Q: What is the target?

A: It is an AbfB domain-containing protein from Actinomycetes, possibly just one domain of it. The binder is a 120-residue nanobody. All structures and binding effects described here come from computation, and none has been measured.

Q: These are the sequences, each numbered sequentially with no antibody scheme.

Target: MALPLWRSGAELPLDERVSFQVTSDGFTDRVLRHRESLARTDVIAGDSAQQDREDATFVVRRGLADPSCYSLEAANQPGSYLRHAGFRVRLDPDDGSELFDRDATFCAQPGASASSVRLASVNELDGNIRHFAEEVWVAVKGGGHDYDRPESYEADVSWQVVPALAP

Starting nanobody: QVQLQESGGGLVQPGGSLRLSCAASGLTISLYNASWYRQAPGKERELVATTTSFSGSTQYADSVKGRFTISRDNAKNTVSLQMNSLKPEDTAVYYCNLNNKILGIDYNYWGQGTQVTVSS

The two are predicted to dock like this:
């Protein structure tokens, strides 16, 4: 095989608007979005309301803590990034701190399916962005929280990067 | 603004080779299926080669299998068509196409085309 299948780096399209589609079986009509400063998954498509499509649109930036990784800026809320706090993924304005920079930096790795990616936290060991019960968490497979449950973990942390729902 | 610009066409003798390139601006090619189409005078535009987004699975028209190779270079934001063992029937305007249909949205972008002429 000429190309590796292992979980070293995947590339995201820098400075482009994208949306992230759930790959878990039965939930592929859902996308990552922000609402009330929390990351969630919801059913959103091209014919959804503009606000919903905008909430599901992120700009891929170089990682605030590591330029070989990524930070995800909300397209409709410039200066605010997806970051984890208490393992919950939130949308918060950049406060300039090193902790915020690390909390908002995720390294892209190959996901469970051929074209998907997982987003690994730089500062939460083995933590990946996961949808769980429509909420989005940094989850560790087999960790101590409900959102760490190993069932369906690999699919739940695997996201299809798609052209933005609100270009 | 999204723009696709083809290059690399020209006049070539039968049996020769050409490499077509399509440079994209205003979008990232890895998000789209990339295709080459061609249109000879008086004929309908036909698919020549396609490669899918991210995974890179390829498909070729029967008339070009084994002679043409589609590839993409994400770092340069380009898609290319290597054309070997060219025949007079390959003479056409070649068009770059990027497309995807995701969550109810159709994305479909075309370049302006580049002429390939195969004759002695």

Where is the site?

A: It centers on the target's C-terminal stretch, Q160 to L165, which runs from a strand into a loop. Around it lie strand residues E16 to V18, Q21 and V31, and loop residues P13, T28, D29, I44 to G46 and S115.

Q: Round one changes the binder's T to V at position 28, I to R at position 102 and Y to S at position 107. What do the original residues touch?

A: In CDR1, T28 meets target P13 and hydrogen-bonds to E16. In CDR3, I102 rests on target V162 and Y107 on P163. Predicted affinity is far lower, and no reliable complex emerges. A hydrogen-bonding group and two nonpolar contacts change together, so no single cause stands out.

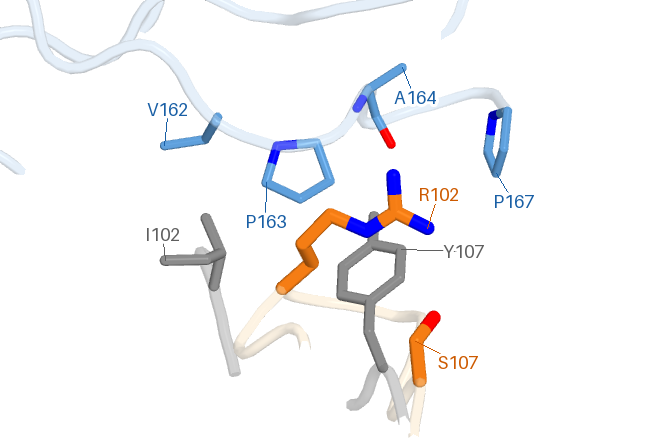
I to R at position 102 and Y to S at position 107, overlaid on the earlier pose near target V162 and P163, with old side chains gray, new ones orange and target residues blue. These views use one predicted model apiece and draw its polar contacts as dashes; the description keeps to bonds found in a majority of the models.

Q: What about L to F at position 103?

A: This CDR3 leucine sits against target Q21, V31 and L165, with a backbone hydrogen bond to G46. The substitution gives higher predicted affinity and is carried forward. Phenylalanine keeps those contacts and adds D29 and A45, probably filling the hollow more fully. Binder F54 also shifts from target V161 to Q160.

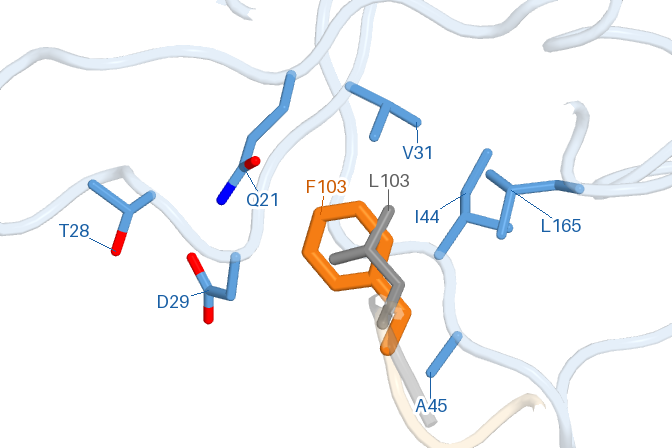
L to F at position 103, among target Q21, D29, V31, A45 and L165.

Q: And N to R at position 100?

A: N100, in CDR3, has no consistent contact with the target. Predicted affinity falls sharply, and the binder has no dependable placement. The long side chain may not fit among these particular neighbors, though the contacts cannot show that.

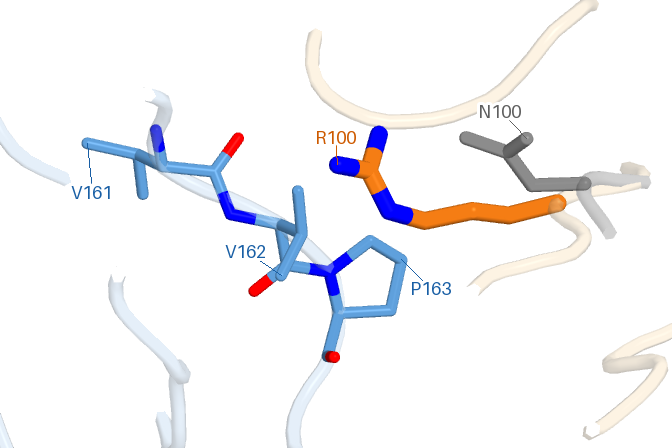
N to R at position 100, overlaid on the earlier pose near target V161, V162 and P163.

Q: What does F to G at position 54 do?

A: F54, in CDR2, lies against target S115 and Q160. Predicted affinity is higher with glycine, which joins F103 in the best design so far. It only grazes S115, so added contact is not the explanation. Losing the ring may let the loop settle more comfortably.

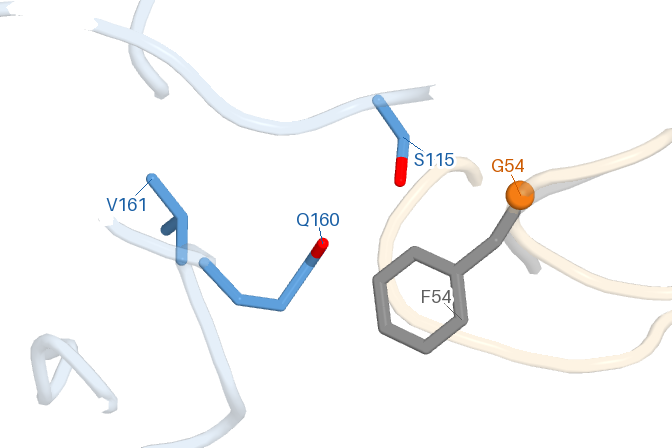
F to G at position 54, beside target S115, Q160 and V161.

Q: Suppose we combine N to T at position 33, G to F at position 54 and F to L at position 103.

A: N33, in CDR1, has no steady partner, G54 brushes target S115, and F103 fills its hollow. Predicted affinity is much lower, with no credible complex. This variant is simply the starting design plus T33, and the start does have a modelled complex, so N33 may help shape the binding loops.

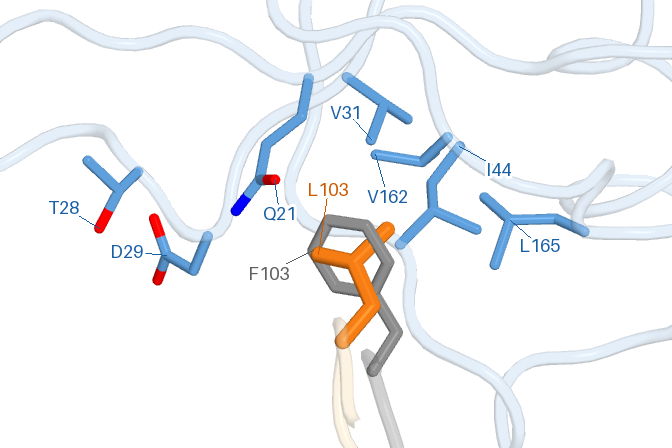
F to L at position 103, near target Q21, D29, V31 and L165.

Q: How does Y to F at position 107 fare?

A: Y107 rests on target P163 and by now also hydrogen-bonds to the backbone of A164. Predicted affinity is about the same, and tyrosine stays. Phenylalanine loses the bond but keeps the proline contact, suggesting that the ring matters more than the hydroxyl.

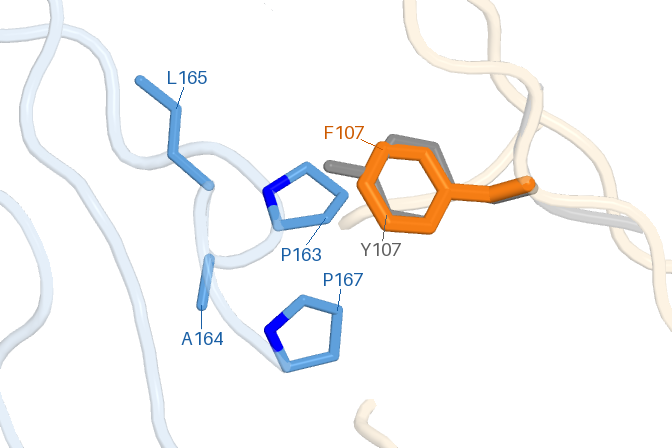
Y to F at position 107, beside target P163 and A164.

Q: What about F to P at position 103?

A: F103 touches target Q21, D29, V31, A45 and L165, and its backbone bonds to G46. Predicted affinity drops steeply, and no binding arrangement is convincing. Proline lacks an amide hydrogen and restricts the backbone, which could disrupt the G46 pairing.

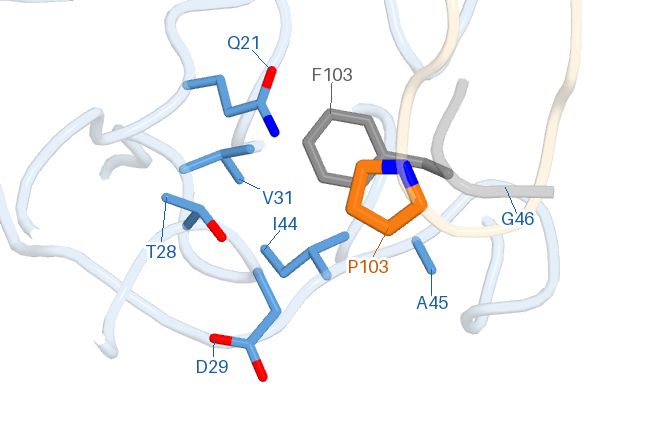
F to P at position 103, near target Q21, V31, A45 and G46.

Q: And Y to L at position 107?

A: This replaces the tyrosine that meets target P163 and A164. The result is far lower predicted affinity, without a reliable complex. Leucine is hydrophobic but lacks the flat aromatic face that often stacks well on proline.

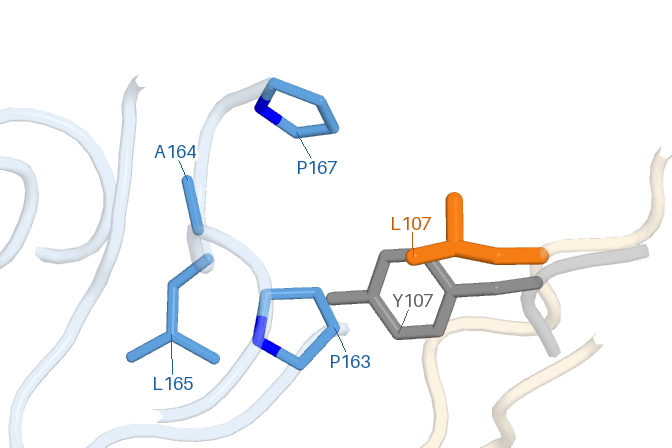
Y to L at position 107, near target P163 and A164.

Q: Y to V at position 107?

A: The same ring contact and hydrogen bond are involved. Again predicted affinity is much lower and the placement uncertain. Valine is shorter still and probably cannot cover target P163.

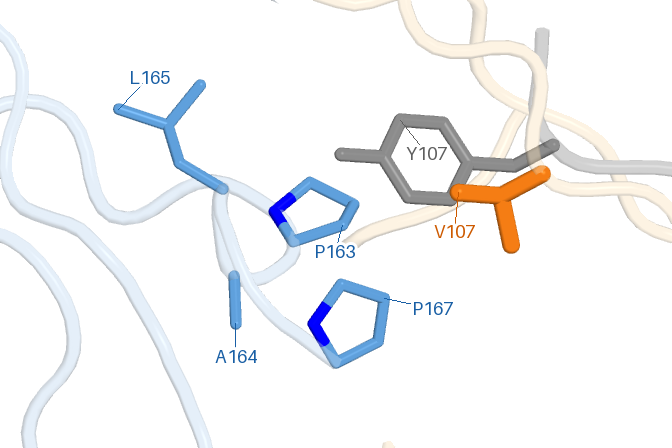
Y to V at position 107, near target P163 and A164.

Q: What happens with F to W at position 103?

A: Phenylalanine occupies the hollow lined by target Q21, D29, V31, A45 and L165. Tryptophan makes predicted affinity far lower. It keeps the G46 bond and most contacts, trading D29 for V162. That hardly explains so large a drop, though the double ring may be too bulky.

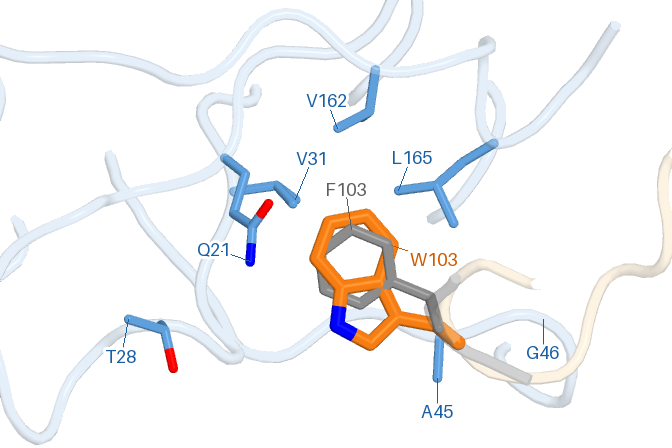
W in place of F at position 103, among target Q21, V31, A45, V162 and L165.

Q: And F to V at position 103?

A: Starting from the same hollow and G46 bond, predicted affinity is again far lower, this time with no trustworthy complex. Valine likely falls short of surfaces that leucine and phenylalanine both reach.

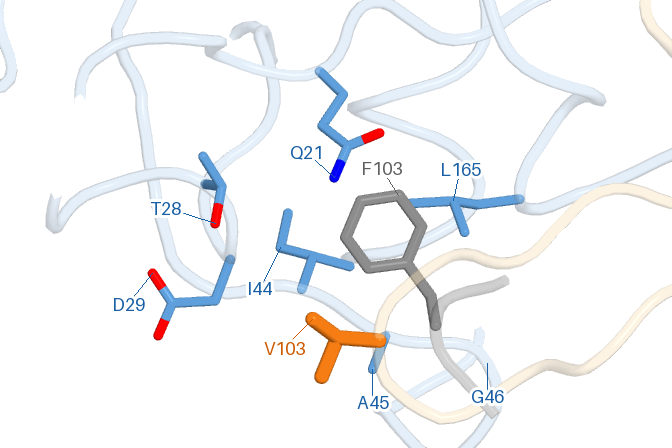
F to V at position 103, near target Q21, D29, A45 and L165.

Q: What of Y to E at position 107?

A: Tyrosine covers target P163 and bonds to A164. With glutamate, predicted affinity is much lower and no settled complex appears. A charged side chain is probably a poor partner for the nonpolar proline.

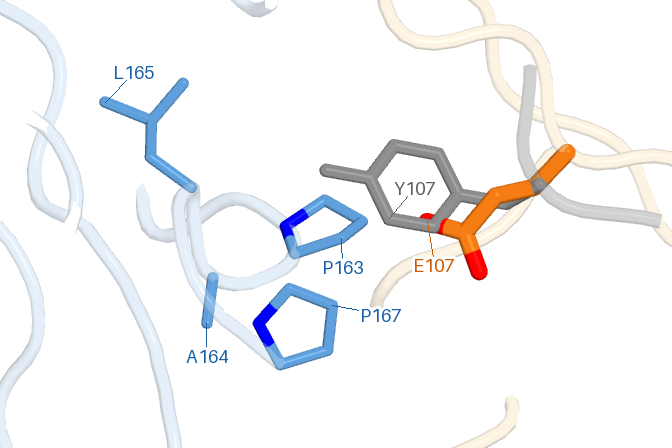
Y to E at position 107, near target P163 and A164.

Q: Now take N to M at position 100, F to S at position 103 and I to N at position 105.

A: N100 now skims target P163, F103 sits in its hollow, and I105, also in CDR3, touches target G46 and L165. Predicted affinity is far lower, and the binder cannot be placed reliably. Making two hydrophobic contact residues polar is a plausible cause, but the three effects are not separable.

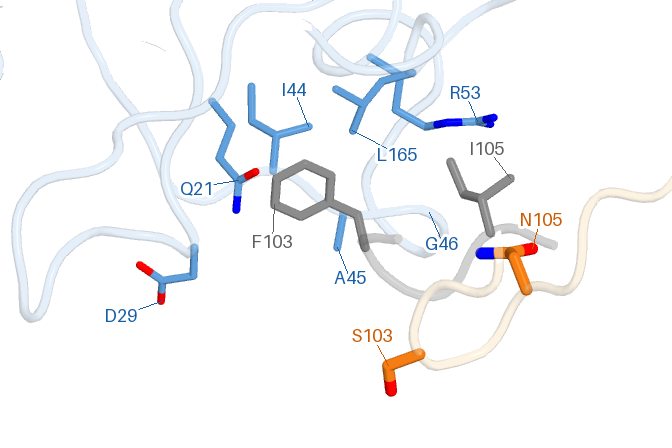
F to S at position 103 and I to N at position 105, overlaid on the earlier pose near target Q21, G46 and L165.

Q: How about N to R at position 100, I to V at position 102 and F to L at position 103?

A: N100 only skims target P163, I102 rests on V162, and F103 spans Q21, D29, V31, A45 and L165. Predicted affinity is higher, and all three substitutions enter the best design so far.

R100 hydrogen-bonds to the backbone of target V161 and lies against V162, which V102 also touches. L103 loses A45 but keeps its other contacts and the G46 bond. Elsewhere, binder S55 gains a backbone hydrogen bond to target S115, binder T28 trades a backbone bond to E16 for closer packing, and Y107 loses its A164 bond.

Arginine alone lowers predicted affinity in round three, so context seems decisive. Smaller residues at 102 and 103, or the glycine now at 54, may make room for it. No single substitution can take the credit.

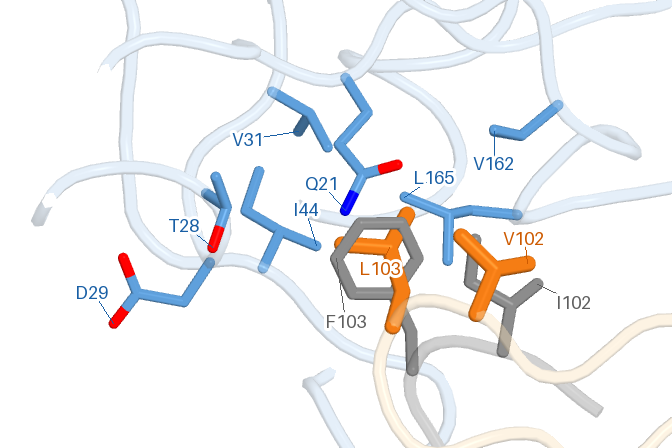
F to L at position 103 and I to V at position 102, near target Q21, V31, V162 and L165.

Q: What does L to M at position 31 do?

A: The binder's L31, in CDR1, nestles among target V18, V161, V162 and P163. Predicted affinity is lower. Methionine touches the same four residues, but binder S55 loses its bond to S115. The more flexible chain may fit this nonpolar patch less snugly.

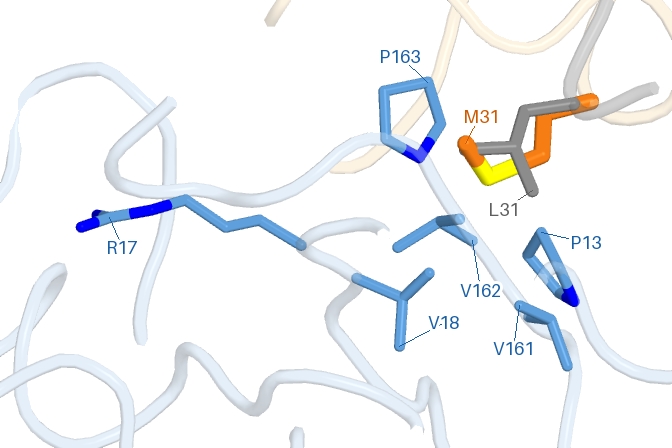
L to M at position 31, among target V18, V161, V162 and P163.

Q: And S to E at position 30?

A: S30, in CDR1, makes only glancing contact with target P13. Predicted affinity falls a long way, leaving no dependable complex. So light a contact explains little, though repulsion from the target's nearby E11 is possible.

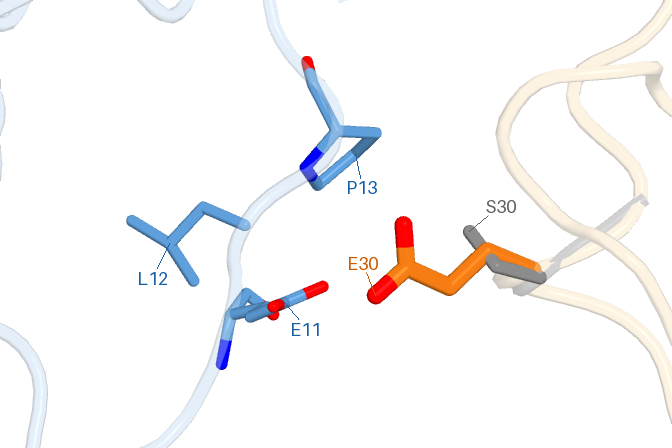
S to E at position 30, overlaid on the earlier pose near target E11, L12 and P13.

Q: What about T to N at position 28, L to R at position 31 and Y to F at position 107?

A: Binder T28 meets target P13 and bonds to E16, L31 occupies the nonpolar patch, and Y107 rests on P163. Predicted affinity is much lower, with no convincing placement. F107 is tolerated in round six, so suspicion falls on CDR1, perhaps on a charge among the valines, though neither substitution there is isolated.

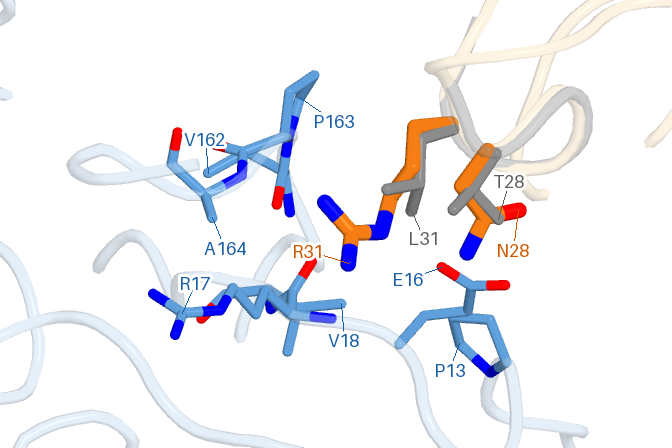
L to R at position 31 and T to N at position 28, overlaid on the earlier pose near target P13, E16, V18 and P163.

Q: And L to I at position 31?

A: Leucine reaches target V18, V161, V162 and P163. Its isomer gives far lower predicted affinity. Isoleucine keeps only P163, probably because branching next to the backbone spoils the fit. Binder T28 loses its packing against E16 and S55 its bond to S115, while Y107 regains its A164 bond.

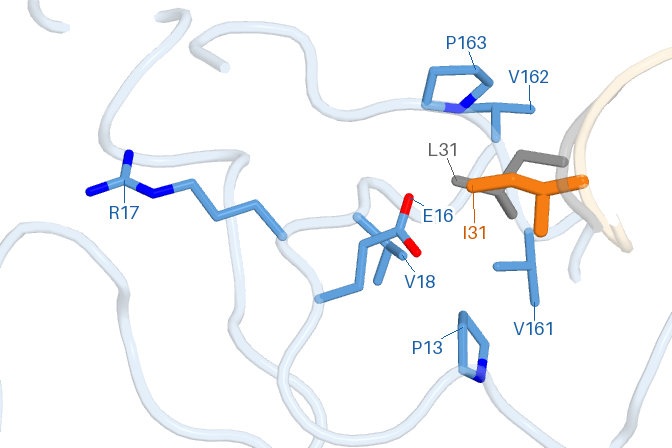
L to I at position 31, near target V18, V161, V162 and P163.

Q: Which design is best overall?

A: The one from round fourteen, with F to G at position 54, N to R at position 100 and I to V at position 102, and leucine restored at 103. Its predicted affinity is far higher than the start's, and its modelled interface is moderately confident.

Its sequence: QVQLQESGGGLVQPGGSLRLSCAASGLTISLYNASWYRQAPGKERELVATTTSGSGSTQYADSVKGRFTISRDNAKNTVSLQMNSLKPEDTAVYYCNLNRKVLGIDYNYWGQGTQVTVSS

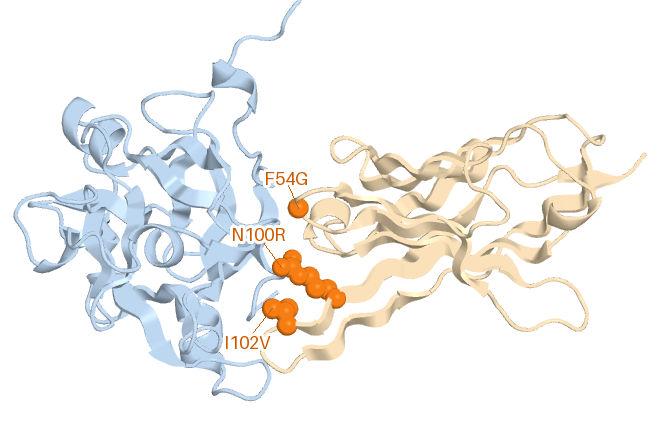
The whole final complex, with the target pale blue, the binder pale orange and side chains that differ from the start as orange spheres.

Q: What does this target want from a binder?

A: The predictions favor nonpolar side chains of the proper shape around its C-terminal stretch. That means leucine at binder position 31 against target V18 and V161 to P163, tyrosine or phenylalanine at 107 over P163, and leucine or phenylalanine at 103, with its backbone paired to G46. Binder Y32, V102 and I105 add further packing.

Hydrogen bonds complete the modelled interface, from binder T28 to target E16, from the S53 and S55 backbones to S115, and from R100 to V161. Glycine is favored over phenylalanine at 54, while arginine at 100 is favored only in the company of G54, V102 and L103.

The predictions argue against nonaromatic residues at 107, against proline, valine or tryptophan at 103, against isoleucine or methionine at 31, and against glutamate at 30 or, probably, threonine at 33.